Side-chain changes in a nanobody against ApaG

Target, the bacterial Co2+/Mg2+ efflux protein ApaG: MSVKNNNISIKVISHFVKSRSSPENSIFLFSYDVKIKNNGDSEVQLLSRYWHIQDGDGNVEEVRGPGVIGLQPLIKPRMTFEYSSFCPLKTPLGIMSGSYQMKLKSEETFDAPIPAFSLHATEHID

Starting nanobody, numbered sequentially like the target: QVQLQESGGGLVQPGGSLRLSCAASGTDSSLDMMGWYRQAPGKERELVASINFGDIENYAESVEGRFTISRDNVKNTLYLQMNSLKPEDTAMYYCRDLLTDSWGQGTQVTVSS

Computed backbone of the complex, before any changes:
């Protein structure tokens, strides 16, 4: 039997926000859309987040905080919670990964891993 | 910096509706990542609704199904349509630009019988 991390599926899609970026000032803004699906049979509550952020120069920043976007959502069985946020980098490339700390009805907590995804600035050629 | 000004608050009976507006101005006054927050007397400021780059909307559980966030990028204005208002919705309502962490001065909403 495989180890079940309480059947939490996490998908992230990132976008380069050209209009809020300034490459000449080393400001590359990315947004990321997160979908968190509870495939289990019990509700979970998202308590906190952890992010590991590596830029194109290899510099690492780690972010920890309560909830996401000011919320600690309860995610019912079979339901999906979706949100978005942003990540400024000093380089046009980077990688994000992390985890969410979740709480079960039993008060037991576990970490749901966030698969690594890339941040990539696109350029419009006119 | 972004300057934000809320309007549209007021006194309304339970079950009524209000539409709040937040006009944005200043340098880089886009509505890419915006939120409405509220603070009731004696309580901490809480998120009510947010809207992001991809038009993903999030709502506090207490207002879901009753409130709708929207934006008009031509008028550079964020809206909060509040329907089926309850006394518990009484609060000072603030708009916030999440990218610049800028806040408006707030507009009072009072729901009383």
């Amino acid at each position: 039997m495989s180890v079940k991390n309480n059947n939490i599926s996490i998908k992230v899609i990132s976008h380069f926000v050209k209009s809020r970026s300034s490459p000449e000032n080393s400001i590359f803004l990315f947004s990321y859309d997160v979908k968190i699906k509870n495939n289990g049979d019990s509700e979970v509550q998202l308590l906190s987040r952890y992010w590991h952020i590596q830029d194109g120069d290899g510099n690492v920043e780690e972010v920890r905080g309560p909830g996401v976007i000011g919320l600690q959502p309860l995610i019912k069985p079979r339901m999906t919670f979706e949100y978005s946020s942003f990540c400024p980098l000093k380089t046009p490339l980077g990688i994000m990964s992390g985890s969410y700390q979740m709480k079960l009805k039993s008060e037991e907590t576990f970490d749901a891993p966030i698969p690594a995804f890339s941040l990539h600035a696109t350029e419009h050629i006119d | 910096q972004v300057q934000l000004q809320e309007s549209g608050g007021g006194l309304v009976q339970p079950g009524g509706s209000l539409r709040l507006s937040c006009a944005a101005s200043g340098t880089d006054s886009s509505l890419d990542m915006m939120g409405w927050y509220r603070q009731a007397p004696g309580k901490e400021r809480e998120l009510v609704a947010s809207i992001n780059f991809g038009d993903i909307e999030n709502y506090a559980e207490s207002v879901e199904g009753r409130f709708t966030i929207s934006r008009d990028n031509v008028k550079n204005t964020l809206y909060l349509q509040m329907n089926s208002l309850k006394p518990e919705d009484t609060a000072m309502y603030y708009c916030r630009d999440l990218l610049t962490d800028s806040w408006g001065q707030g507009t009072q909403v009072t729901v009383s019988s």

All structures and binding effects described here are computed predictions, not laboratory measurements.

1. L98->R changes a CDR3 leucine that only grazes target F86. With arginine in place, the binder is predicted to outperform the starting design, and this mutant becomes the template. R98 lightly touches target I69, S84, S85 and F86, so its longer reach across the strand may account for the gain.

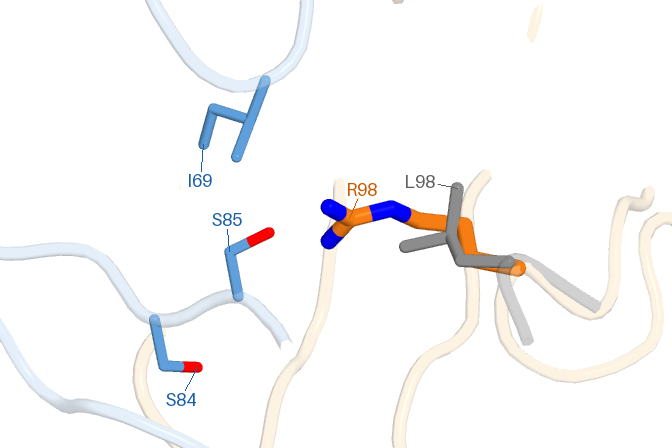
L98->R near target I69, S84 and S85, with the old side chain gray, the new one orange and target residues blue. These views use one predicted model apiece and draw its polar contacts as dashes; the text goes by what most predictions agree on, which may be fewer bonds.

2. I56->Y replaces a CDR2 isoleucine resting against target E82 and Y83. Predicted affinity falls sharply, and the template is kept. The mutant has no reliable placement on the target, perhaps because a long aromatic side chain cannot fit where the compact isoleucine lies.

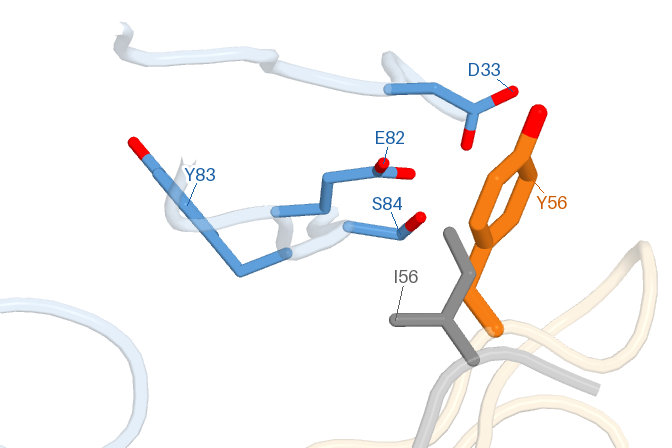
I56->Y beside target D33, E82, Y83 and S84.

3. N52->Y/I56->E/Y59->H alters CDR2, where N52 lies against target S84, I56 meets target E82 and Y83, and Y59 brushes target L71. The mutant is expected to bind far more weakly than the template and is dropped. Its binding geometry is uncertain. Crowding at 52 or a negative charge beside target E82 could be responsible, but the effects cannot be separated.

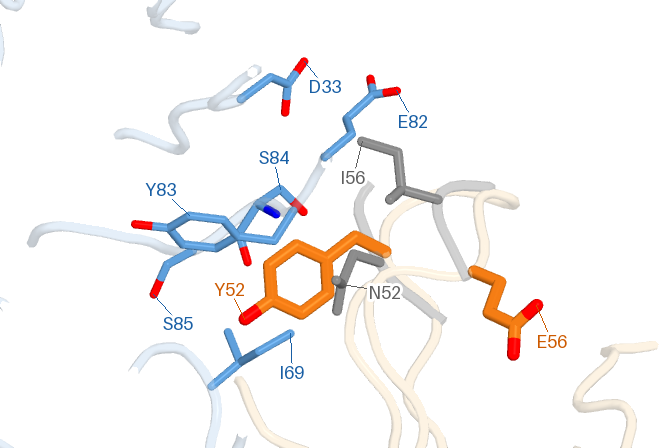
I56->E and N52->Y overlaid on the template's pose, near target D33, E82 and S84.

4. D28->W/I56->F/Y59->M replaces CDR1 residue D28, marginally in contact with target R20, along with I56 (against target E82 and Y83) and Y59 (at the edge of target L71). Modelled binding deteriorates greatly, and the template stands. No dependable complex emerges. The result is consistent with a poor fit for rings at 56, although the other changes may contribute.

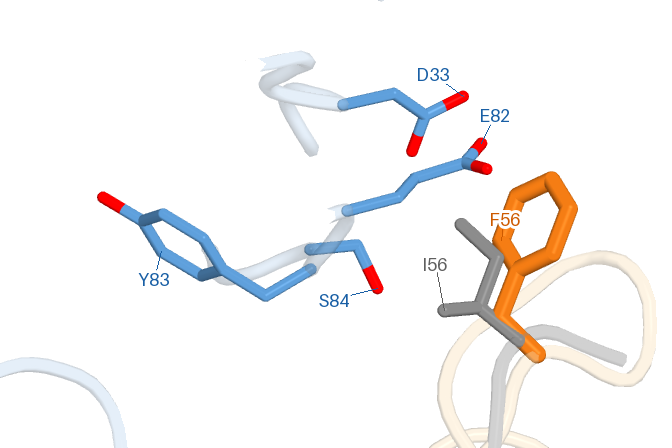
I56->F overlaid on the template's pose, near target D33, E82, Y83 and S84.

5. S30->Y changes a CDR1 serine that hydrogen-bonds to R20, in a target loop. Predicted binding is much weaker than for the template, so serine stays. The tyrosine leans against target R20 without making the hydrogen bond, suggesting that added surface is a poor substitute for a short, well-placed hydroxyl.

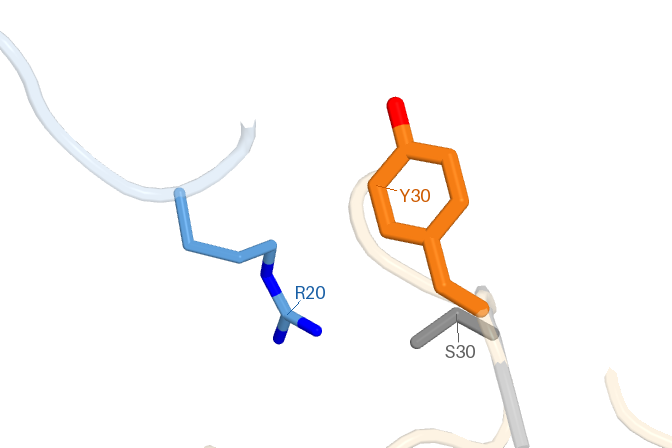
S30->Y beside target R20.

6. N52->S shortens the CDR2 residue lying against target S84. In the prediction, the mutant outperforms the template by a wide margin and replaces it. S52 makes only faint contact with target S84, so added contact at this position does not explain the gain. A smaller side chain may let the loop settle more comfortably against the strand.

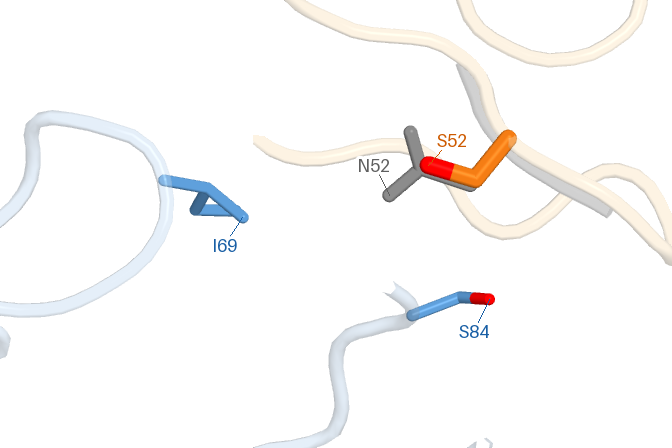
N52->S near target I69 and S84.

7. D28->S/S50->P/R98->Y changes D28, which skims target R20, S50 in CDR2, which skims target I69, and R98, which now rests against that same I69. Computed affinity drops steeply, and the changes are discarded. The mutant cannot be placed with confidence. Proline may distort the start of CDR2, and tyrosine lacks arginine's flexibility, but neither is tested alone here.

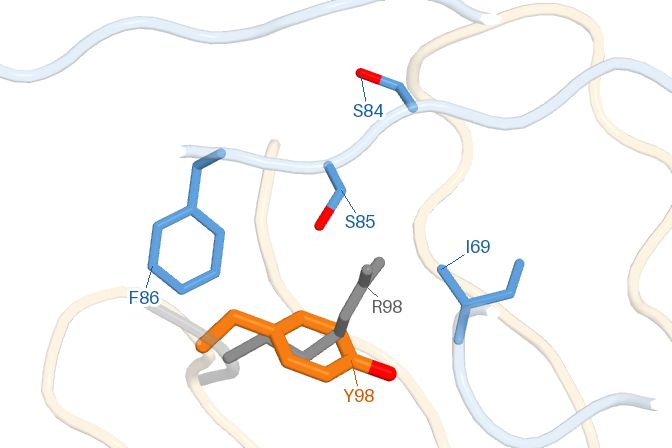
R98->Y overlaid on the template's pose, near target I69, S84, S85 and F86.

8. D97->Q neutralizes a CDR3 residue with no persistent target contact. The mutant is predicted to bind far more weakly, leaving the template unchanged. Q97 grazes target R20 and binder D28 gains a salt bridge to it, while binder R98 leaves target I69. These shifts do not readily explain so large a loss. The aspartate may help shape CDR3 or complement the charge of target R20.

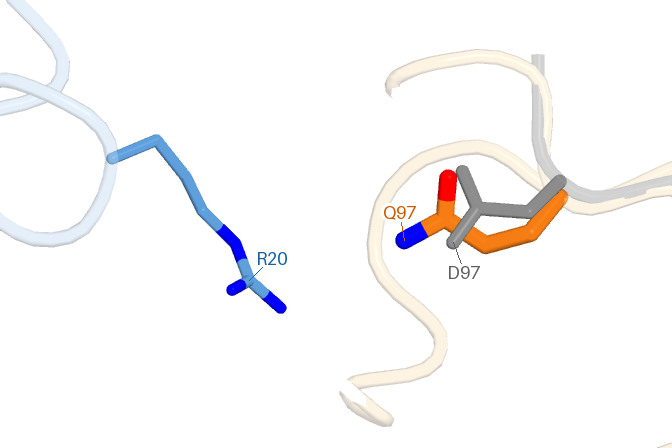
D97->Q near target R20.

9. S30->E/D32->Y/L99->E replaces the CDR1 residues that hold target R20, S30 by a hydrogen bond and D32 by a salt bridge, and the CDR3 leucine lying against target R20 and F86. Relative to the template, expected binding worsens greatly, and the mutant is set aside. No trustworthy pose is found. Placing a carboxylate against target F86 is plausibly costly, though the CDR1 changes could matter as much.

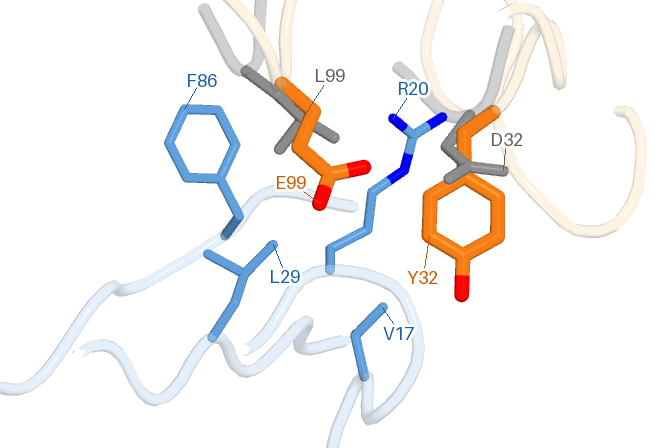
L99->E and D32->Y near target V17, R20, L29 and F86.

10. S52->R enlarges the serine that lightly touches target S84. Modelled binding is much weaker than for the template, which is retained. The nanobody adopts a different pose, with R52 forming a salt bridge to target E61 and contacting target V63. Arginine probably cannot fit at the original site, and a salt bridge elsewhere does not appear to compensate.

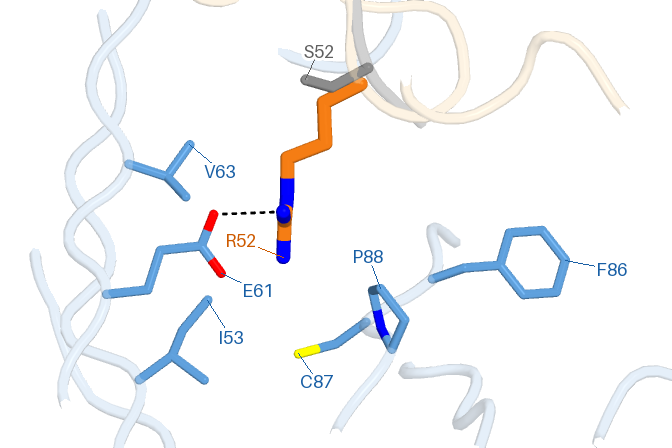
S52->R near target E61 and V63, with the template laid onto the mutant's pose.

11. S30->Q/S52->H/I56->Y changes S30, hydrogen-bonded to target R20, S52, just touching target S84, and I56, now against target D33, E82 and Y83. The binder is predicted to underperform the template badly and is not pursued. Its position on the target is unresolved. Every change adds bulk where the fit appears close, and I56->Y was already damaging alone in mutant 2.

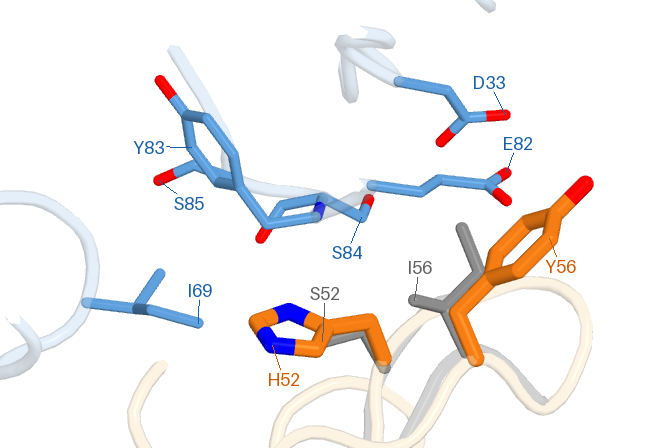
I56->Y and S52->H overlaid on the template's pose, near target D33, E82, Y83 and S84.

12. D32->G removes the CDR1 side chain that forms a salt bridge with target R20. Predicted affinity stays about the same, and the template keeps D32. Glycine makes no lasting target contact, binder M33 gains contact with target S84, and binder R98 loses target I69. The salt bridge seems dispensable, either because exposed ion pairs often contribute little or because the rearrangement offsets its loss.

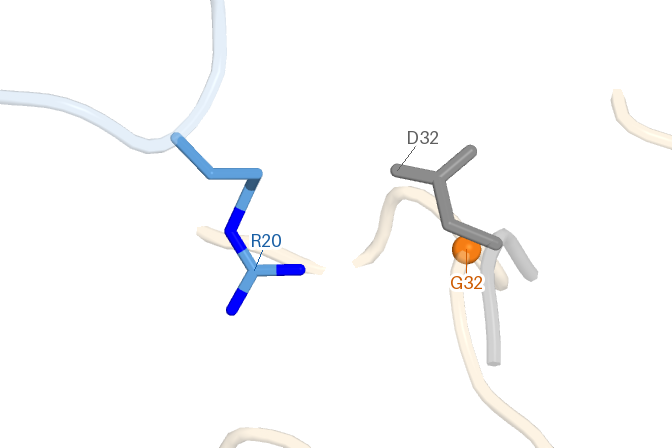
D32->G beside target R20.

13. S50->L/R98->W/L99->Q changes S50, at the fringe of target I69, R98, against the same residue, and L99, against target R20 and F86. The mutant is expected to bind much more weakly, so the template carries on. No convincing arrangement of the complex is obtained. Extra bulk around target I69 and lost hydrophobic contact at 99 are possible causes that this combination cannot distinguish.

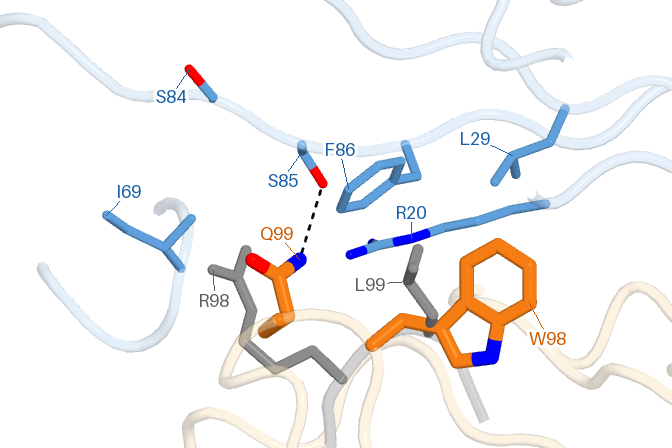
R98->W and L99->Q near target R20, L29, I69 and F86.

14. M33->F/F53->L/G54->S changes CDR1 residue M33, resting on target S85, and CDR2 residues F53, against target V17 and S31, and G54, which has no consistent contact. Computed binding improves, and the mutant becomes the template. F33 spreads over target S31, S84, S85 and F86, L53 retains target V17, and S54 hydrogen-bonds to target D33. Binder S52 gains a hydrogen bond to target S84, while binder R98 leaves target I69 to hydrogen-bond with target S85 and lie against F86. A flat ring plausibly suits this serine-rich surface, and the smaller L53 may make room for it, but no single change can be credited.

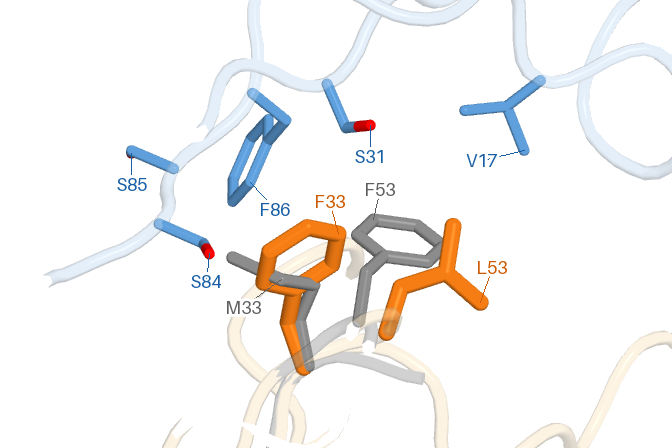
M33->F and F53->L near target V17, S31, S84, S85 and F86.

15. S50->P changes only the serine that skims target I69. Predicted binding is far weaker than for the template, so S50 remains. Proline keeps that faint contact, but binder F33 loses target S31, S84 and S85 and meets target L29 instead. Proline restricts the backbone and lacks an amide hydrogen, so it may disturb the strand that supports the neighbouring ring.

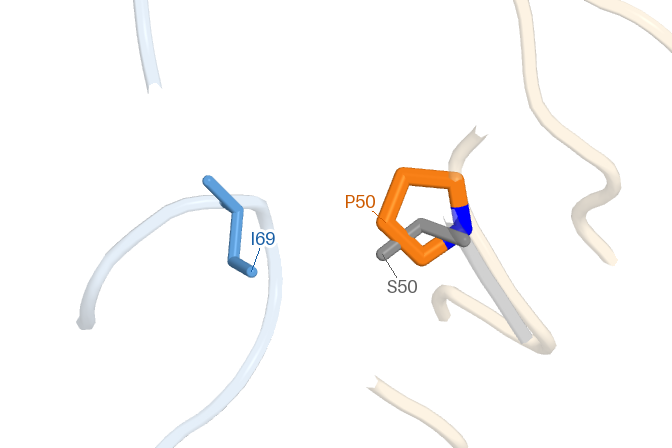
S50->P beside target I69.

16. N58->E/Y59->I/R98->L changes CDR2 residue N58, which contacts target I69 and hydrogen-bonds to the backbone of target E82, Y59, which brushes target L71, and R98, which engages target S85 and F86. The modelled binder falls far short of the template and is not adopted. E58 lies against target I69, L71, F81 and Y83, I59 has no stable contact, and L98 keeps only target F86. The hydrogen bonds from 58 and 98 are gone, and a charge sits among hydrophobic residues, either of which could contribute. The return to leucine also undoes the change favored in mutant 1.

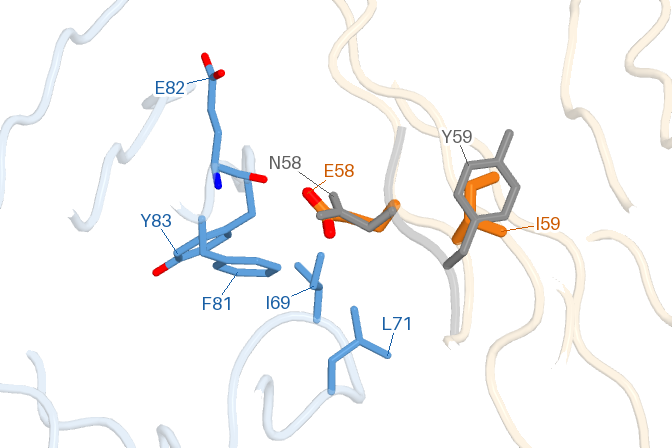
N58->E and Y59->I near target I69, L71, F81, E82 and Y83.

The best design overall is mutant 14, which carries M33->F/N52->S/F53->L/G54->S/L98->R. Its interface is modelled with confidence, and it is predicted to bind far better than the starting nanobody.

Final sequence: QVQLQESGGGLVQPGGSLRLSCAASGTDSSLDFMGWYRQAPGKERELVASISLSDIENYAESVEGRFTISRDNVKNTLYLQMNSLKPEDTAMYYCRDRLTDSWGQGTQVTVSS

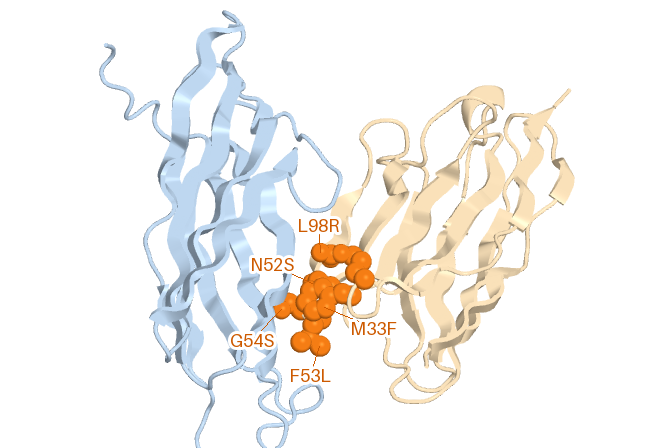
The final complex, with the target pale blue, the binder pale orange and side chains that differ from the start as orange spheres.

The predictions favor a binder that lies close against the target strand from E82 to F86. The clearest preferences are a small serine at binder position 52, facing target S84, and arginine at 98, reaching target S85 and F86. Compact, hydrophobic I56 suits the surface at target D33, E82 and Y83, while the hydroxyl of binder S30 suits target R20. Binder F33, L53 and S54 are favored as a set, supplying a ring over the strand, an aliphatic contact with target V17 and a hydrogen bond to target D33.

Binder N58, bonded to the backbone of target E82, and L99, against target R20, L29 and F86, appear worth keeping, although they were changed only in combinations. Framework L47 contacts target L71 but is untested. The salt bridge from binder D32 seems optional, whereas binder D97 appears important despite lacking steady contact. The predictions argue against tyrosine at 30, proline at 50, large side chains at 52, glutamine at 97 and aromatic rings at 56.